# Changing a minibinder against a MarR family regulator, one residue at a time

The target is a MarR family transcriptional regulator from an unclassified Exiguobacterium.

Target sequence: MACRHKIAAYHNQQIKRANDFLKHWDLSHTNLEVLRCLHTTSCTSQKEIAERIQVTEGTISHGIKRLFDRQLITRQRKWKTNYLLLTEKGTAILQEVVPAYERFIKNNSPL

Starting binder sequence: SEDEAIQFLVRLLFLLRLVDNEELYKKGQKISKAFYEKVDIKLVKKNLIKFMKLVEKIGDKKYEYYYENADIAIKLIDKVFNQ

In silico complex, binder last:
Amino acid sequence: MACRHKIAAYHNQQIKRANDFLKHWDLSHTNLEVLRCLHTTSCTSQKEIAERIQVTEGTISHGIKRLFDRQLITRQRKWKTNYLLLTEKGTAILQEVVPAYERFIKNNSPL
Amino acid sequence: SEDEAIQFLVRLLFLLRLVDNEELYKKGQKISKAFYEKVDIKLVKKNLIKFMKLVEKIGDKKYEYYYENADIAIKLIDKVFNQ
Repeated sequence: MACRHKIAAYHNQQIKRANDFLKHWDLSHTNLEVLRCLHTTSCTSQKEIAERIQVTEGTISHGIKRLFDRQLITRQRKWKTNYLLLTEKGTAILQEVVPAYERFIKNNSPL
Repeated sequence: SEDEAIQFLVRLLFLLRLVDNEELYKKGQKISKAFYEKVDIKLVKKNLIKFMKLVEKIGDKKYEYYYENADIAIKLIDKVFNQ
């Protein structure tokens, strides 16, 4: 029963491979998950994003700050609430990167 | 081999975190919990089947890639783990 150790090892390997591939766009896999989350759901805080993608706030805090600095995400007031949203630039990057990542995974399958 | 099946499942689960449909995303989270938290391959297979049925119900071709990869994962589980 060494299955848990193998799972952890391949998980860590996949994180590294994914992050290396995504460096082309200066993104991590977690950054991409944040962009996907905001593409499908309105959020009002970093905490809400963390909850929806099932990670800690600490895991995404630096990434979110950088996504703001890169103008990929923004705040927009609708009525009395500030929302976190993708910008047009953020949407365009998500639409380019996800298909490229899907091809990357397919081409790097051991099968 | 068991290693190839685990590698494929890990890659599939990374991909499922990016699906843009909330119902499919939630099914992906159930598969992930069965795999990482419970380490229960029968439950992984059960939830993969539910994921595929949901893709069929939605009927949108843009999820065909996810459907095909879930099917491959089920076949790998059957071949390697004897159910």

All structures and effects described here come from comparing computer predictions, and none is measured.

## 1. F14G

With F14G included, the binder is predicted to keep pace with its parent, meaning the best design so far (here the starting one). Phe14, in the binder's first helix, packs against target His11, Gln14, Ile15 and His29. Glycine retains only the backbone hydrogen bond to His29. New packing nearby may compensate, as binder Val10 reaches target His11 and binder Leu15 reaches target Tyr101. The change is not kept.

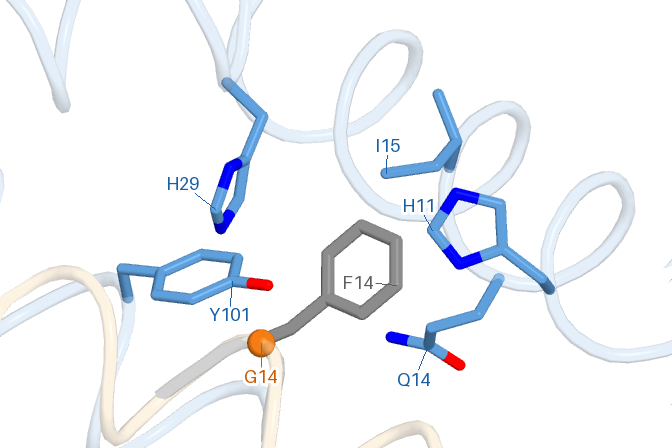
F14G, with the old side chain in gray, the new residue in orange, and target His11, Gln14, Ile15, His29 and Tyr101 in blue. Each close-up shows one of several predicted models, with close polar atoms joined by dashes; the description keeps to bonds found in a majority of the models.

## 2. D3M

The model's output for D3M is essentially unaltered binding. In the first helix, binder Asp3 forms a salt bridge with target Lys6 and both hydrogen-bonds to and lies against target Tyr10. Methionine preserves just the packing, which suggests that these polar links are dispensable. The parent stays as it is.

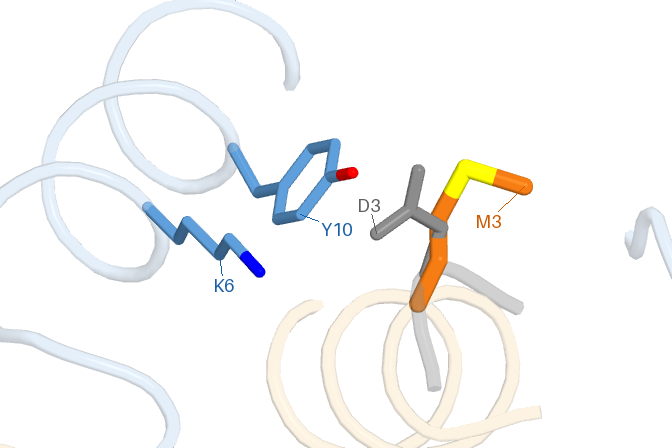
D3M beside target Lys6 and Tyr10.

## 3. V39G

For V39G, predicted binding holds level with the parent's. Binder Val39 sits in a loop against target Cys3 and Arg4. Glycine gives up that packing but forms a backbone-to-backbone hydrogen bond with target Met1, perhaps an even trade. Valine is retained.

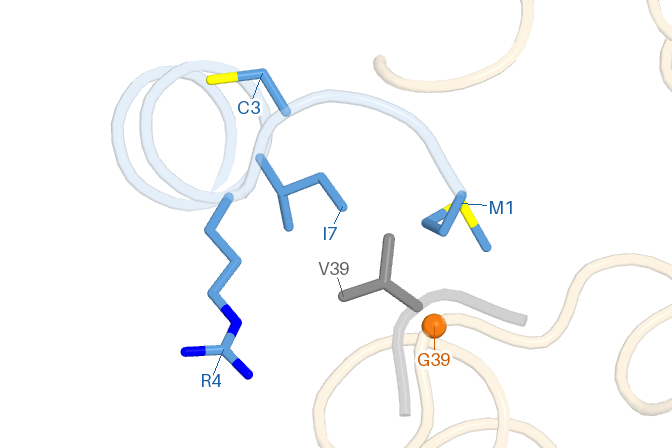
V39G near target Met1, Cys3, Arg4 and Ile7.

## 4. I41F

As long as it carries I41F, the binder is expected to outbind the parent. Ile41, in the binder's third helix, has no consistent contact with the target, whereas the larger phenylalanine just grazes target Cys3 and Ile7. Elsewhere, binder Gln7 gains a hydrogen bond to target Tyr10, and binder Leu15 meets target Ile105. Binder Arg11 no longer sits near the like-charged target Arg17, although some packing on target Gln14 and Glu33 is lost.

Because the ring touches that nonpolar patch so lightly, the benefit may come partly from a resettling of the interface. This candidate becomes the parent.

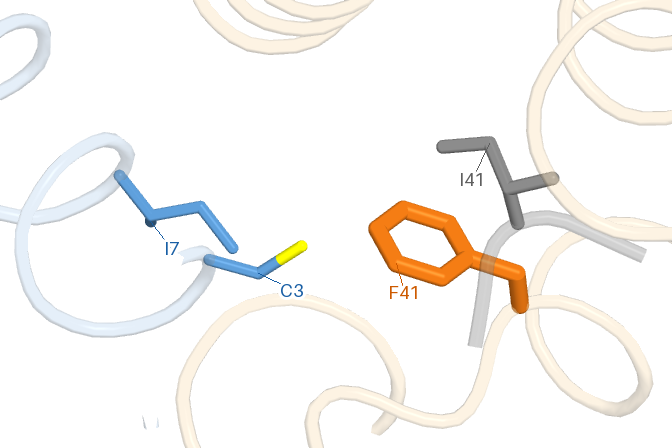
I41F with target Cys3 and Ile7.

## 5. D20E

For D20E, the model reports severely impaired binding. Binder Asp20, in the loop after the first helix, brushes target Arg36 and Thr40, while glutamate brushes only Arg36. Binder Leu15 and Leu18 lose their respective contacts with target Glu102 and Leu32, but other contacts appear. These modest shifts do not explain so large a drop, and the change is discarded.

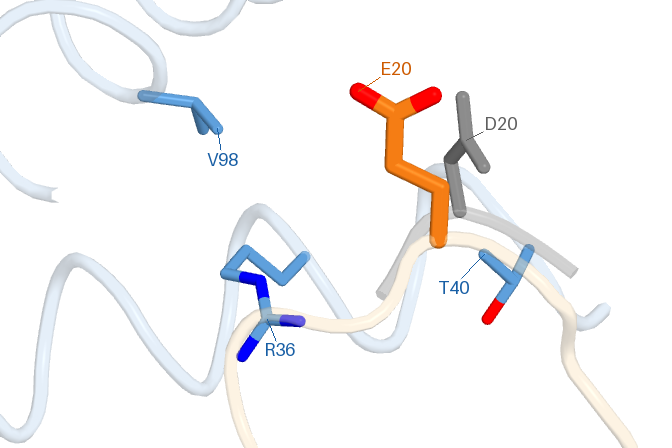
D20E near target Arg36, Thr40 and Val98.

## 6. V39P

Relative to the parent, V39P leaves predicted binding about the same. Binder Val39 now rests on target Arg4 and Ile7, and proline keeps only Ile7. Since both flexible glycine and rigid proline are tolerated, this loop seems to depend little on the valine side chain. The parent is unchanged.

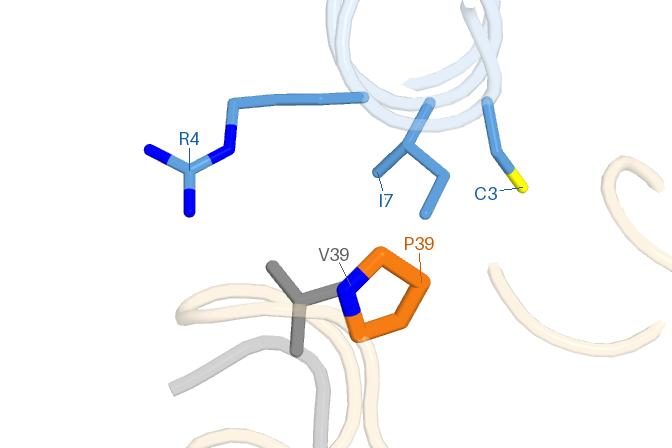
V39P alongside target Cys3, Arg4 and Ile7.

## 7. Q29N

With Q29N in place, the binder is predicted to fall far short of the parent. Gln29, in the binder's second helix, packs against target Arg52 and hydrogen-bonds to that residue's backbone, while its own backbone bonds to target Gln54. Asparagine offers the same amide on a chain one carbon shorter, so it may lack the reach. This is only an inference, because the model cannot place the candidate reliably. Glutamine stays.

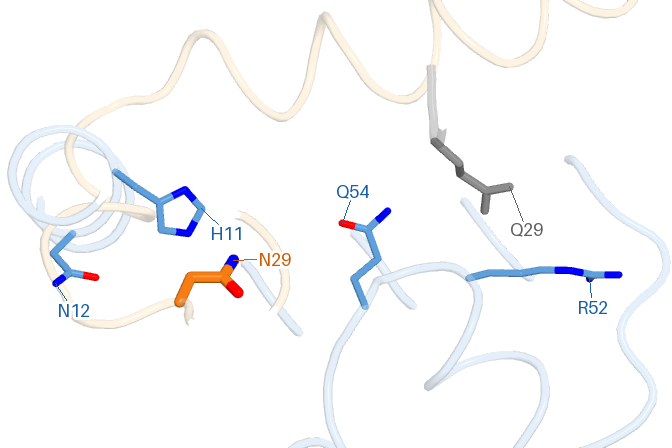
Q29N laid onto the parent's pose, with target His11, Asn12, Arg52 and Gln54.

## 8. D20L

The model returns roughly unaltered binding for D20L. Where binder Asp20 only skims target Arg36 and Thr40, leucine packs against Arg36, whose long side chain offers some nonpolar surface. A negative charge therefore looks unnecessary here, and added size alone cannot account for glutamate's poor result. The change is not adopted.

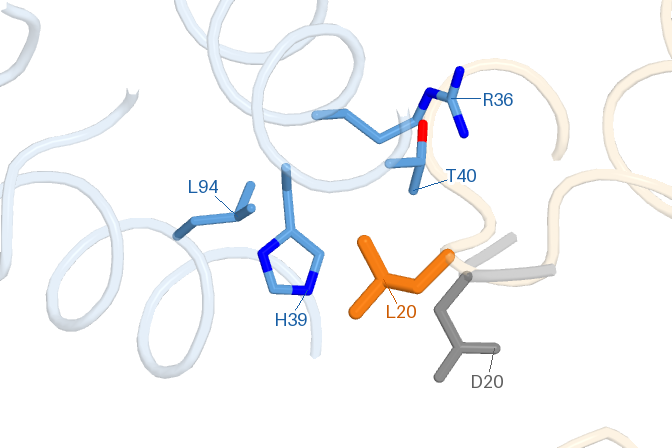
D20L with target Arg36, His39, Thr40 and Leu94.

## 9. F14Y

With F14Y, predicted binding deteriorates relative to the parent. Tyrosine keeps the contacts of binder Phe14 with target His11, Gln14, Ile15 and His29, and adds target Ala18. One possible cost is burying a hydroxyl without a hydrogen-bond partner, a problem glycine would not have. Binder Arg11 also returns to the vicinity of target Arg17, and binder Gln7 loses its bond to target Tyr10. Both shifts occur harmlessly with V39P, however, so they are weak explanations. Phenylalanine remains.

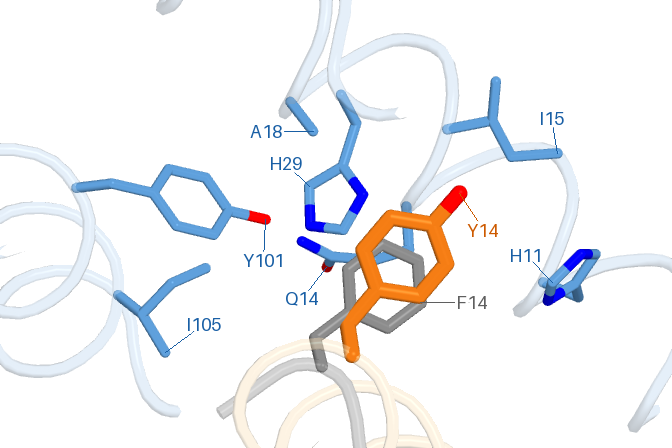
F14Y among target His11, Gln14, Ile15, Ala18 and His29.

## 10. Y25Q

A binder carrying Y25Q is expected to underperform the parent. Tyr25, in the binder's second helix, spreads across target Arg36, Cys37, Thr40 and Thr41. Glutamine contacts only Thr40, albeit with a new hydrogen bond. That bond apparently cannot replace the broad surface of an aromatic ring, and the change is dropped.

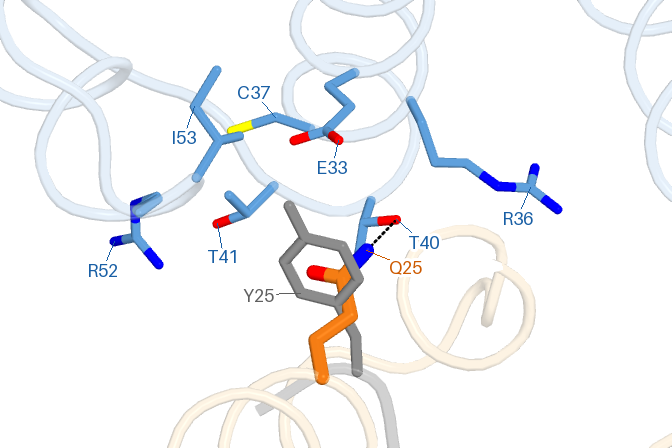
Y25Q with nearby target residues, including Arg36, Cys37, Thr40 and Thr41.

## 11. E22V

The model's output for E22V is greatly impaired binding. Binder Glu22, early in the second helix, leans on target Thr41, but the valine candidate has no dependable bound arrangement. So modest a contact hardly explains the loss. Valine is nonpolar and branches close to the backbone, which may suit the start of this helix poorly. The parent keeps glutamate.

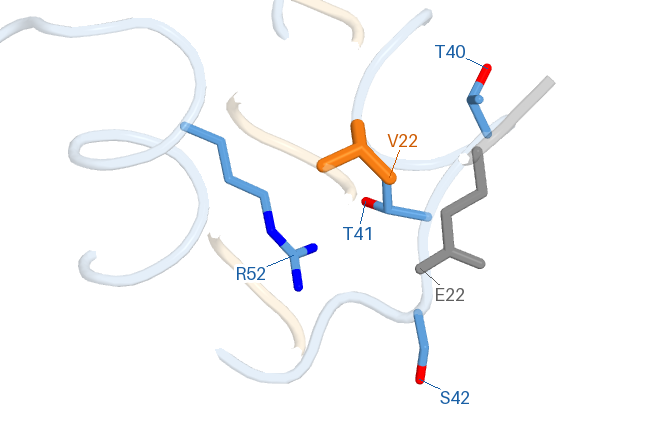
E22V superimposed on the parent's pose, near target Thr40, Thr41, Ser42 and Arg52.

## 12. R17Y

For R17Y, computed binding deteriorates sharply from the parent's level. Arg17, in the binder's first helix, packs and forms a salt bridge with target Glu33, and also hydrogen-bonds to the backbone of target Ile53. With tyrosine, the model finds no convincing complex. A rigid, neutral ring probably cannot stand in for arginine's charge and flexible reach. The change is rejected.

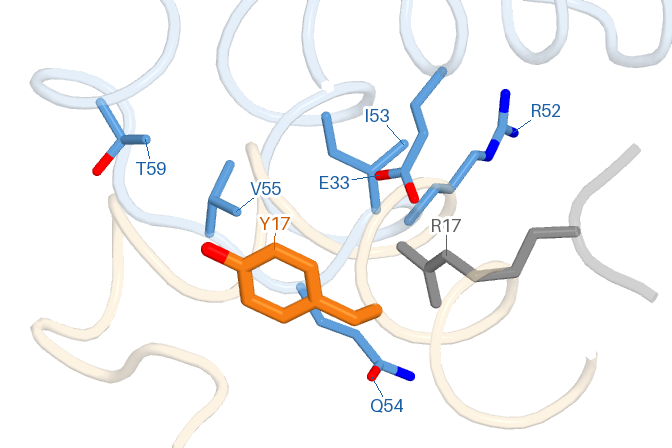
R17Y overlaid on the parent's pose, with target Glu33, Arg52, Ile53 and Gln54.

## 13. N21Q

As long as N21Q is present, the binder is predicted to trail the parent by a wide margin. Binder Asn21, a loop residue, makes only glancing contact with target Thr40, and the placement of the glutamine candidate is uncertain. The contacts offer no explanation, though asparagine adopts unusual turn geometries more readily than glutamine and may help shape the loop. Asparagine is kept.

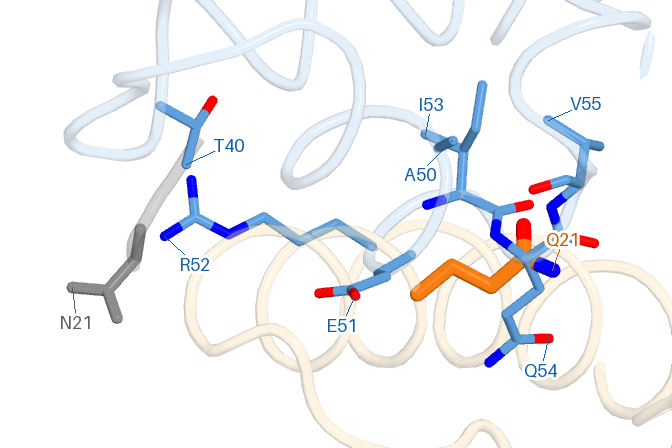
N21Q laid onto the parent's pose, near target Thr40, Glu51, Arg52 and Ile53.

## 14. Q29D

The model gives Q29D much weaker binding. It yields no trustworthy pose to compare with the hold of binder Gln29 on target Arg52 and Gln54. Aspartate is shorter than glutamine and, when charged, cannot donate a hydrogen bond to a backbone carbonyl. Since neutral asparagine also fares badly, lost length is the simplest shared explanation. The parent stands.

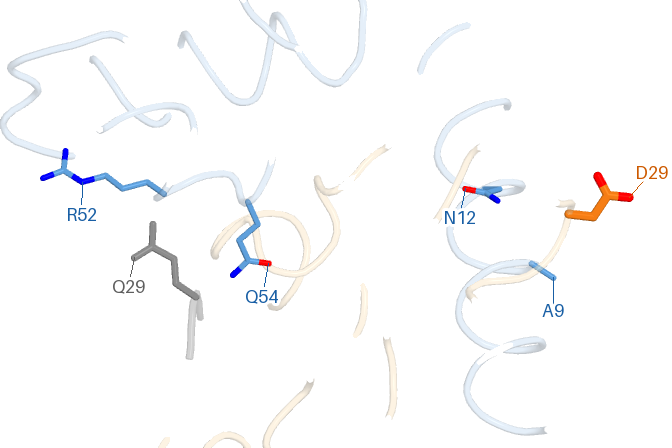
Q29D superimposed on the parent's pose, with target Ala9, Asn12, Arg52 and Gln54.

## 15. L18T

Relative to the parent, predicted binding declines with L18T. Binder Leu18 ends the first helix against target Leu32 and Tyr101, and threonine still touches both. The backbone hydrogen bond to target Arg36 passes from this position to binder Val19. With the partners so similar, the likely difference is that a smaller, more polar side chain fills this hydrophobic site less well. Leucine stays.

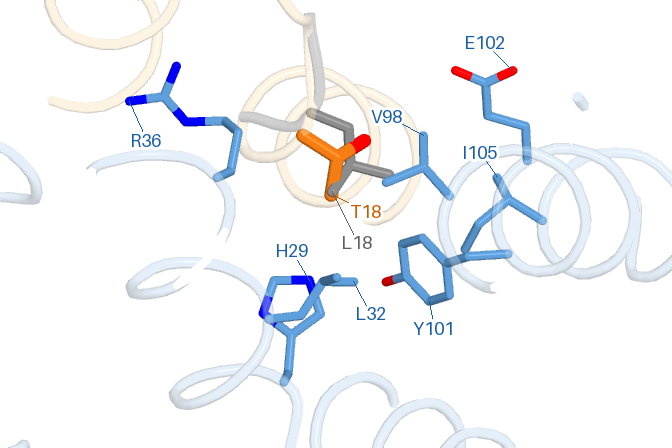
L18T surrounded by target residues including Leu32, Arg36 and Tyr101.

## 16. E2L

With E2L included, the binder is expected to track the parent closely. At the start of the first helix, binder Glu2 forms a salt bridge with target Lys6, while leucine rests against target Cys3 instead. Binder Glu37 also gains a hydrogen bond to target Gln54. As with D3M, a salt bridge to this lysine appears replaceable. The change is not carried forward.

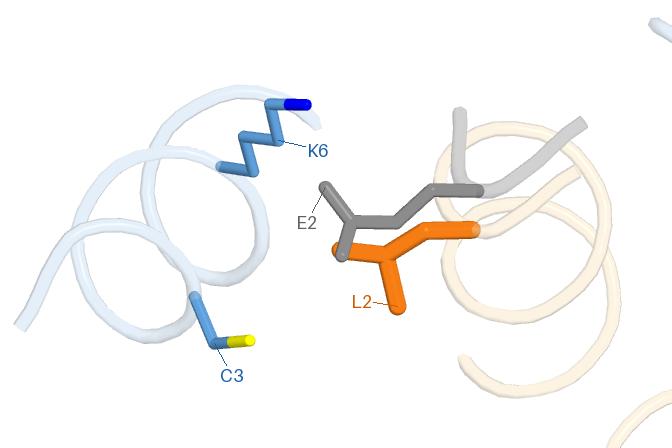
E2L beside target Cys3 and Lys6.

## 17. E22Q

For E22Q, the model reports binding that is about the same. Glutamine lies against target Thr41 just as binder Glu22 does. This suggests that valine's trouble at the same position stems from its shape or nonpolar character, since removing the charge is tolerated. The parent is retained.

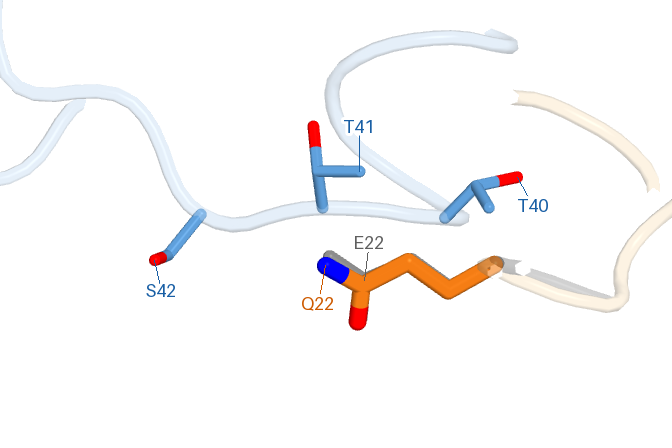
E22Q near target Thr40, Thr41 and Ser42.

## 18. R11W

With R11W, predicted binding improves on the parent's. Arg11, in the binder's first helix, packs only against target Ile105. Tryptophan keeps that contact, hydrogen-bonds to the same residue's backbone, and extends over target Asn108, Ser109 and Pro110. Its broad ring and NH donor plausibly suit the surface where the target's last helix gives way to a loop.

Elsewhere, binder Val10 and Tyr25 gain packing on target His11 and Arg52, respectively, while binder Leu15 and Leu18 lose theirs on target Glu102 and Leu32. The change is kept.

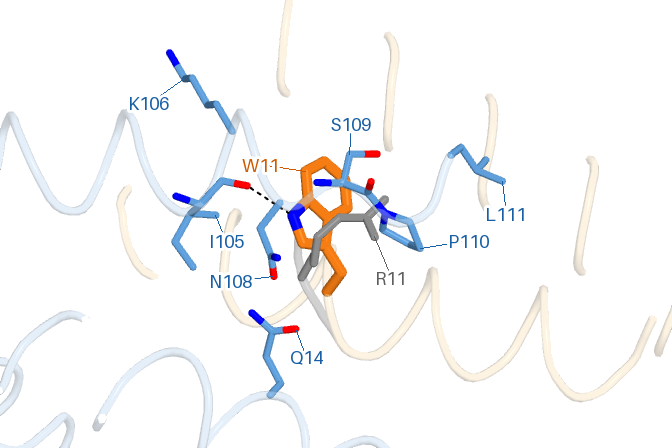
R11W with target residues including Ile105, Asn108, Ser109 and Pro110.

## The final design and what the target wants

The best design combines I41F and R11W. It is predicted to bind far better than the starting binder, and its interface is modelled with confidence.

Final binder sequence: SEDEAIQFLVWLLFLLRLVDNEELYKKGQKISKAFYEKVDFKLVKKNLIKFMKLVEKIGDKKYEYYYENADIAIKLIDKVFNQ

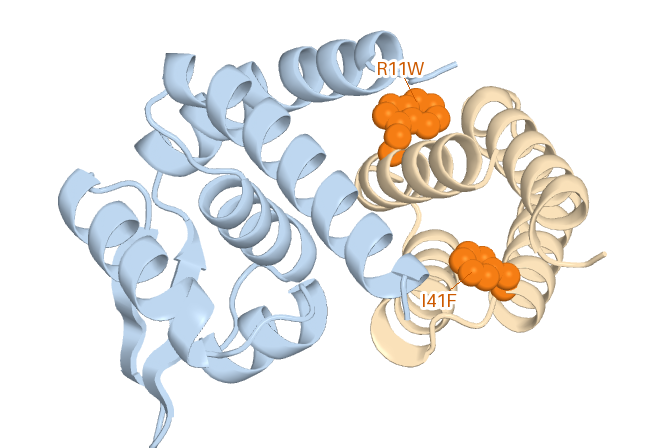
The whole final complex, with the target in pale blue, the binder in pale orange, and the side chains changed by R11W and I41F as orange spheres.

The predictions favor aromatic side chains near both ends of the target's chain: binder Trp11 against target Ile105 and Asn108 through Pro110, and binder Phe41, which makes no steady contact in the final complex and may act indirectly. They also favor a broad ring at binder position 25 and a hydrophobic leucine at position 18, which finish against target Arg52 and Tyr101, respectively.

The polar contacts that appear to carry the interface need long side chains. Binder Arg17 reaches target Glu33 and the backbone of target Ile53, and binder Gln29 reaches the backbone of target Arg52. Binder Tyr36, Tyr65 and Tyr66 also form hydrogen bonds across the interface, but their importance is untested.

Binder positions 2, 3 and 39 tolerate the replacements tried. Elsewhere in the binder, the predictions argue against shortening Gln29, replacing Arg17 or Phe14 with tyrosine, or putting smaller polar residues in place of Leu18 or Tyr25. They also counsel care at binder positions 20 to 22, where D20L and E22Q are tolerated but D20E, N21Q and E22V each greatly weaken predicted binding, even though that stretch makes little contact with the target.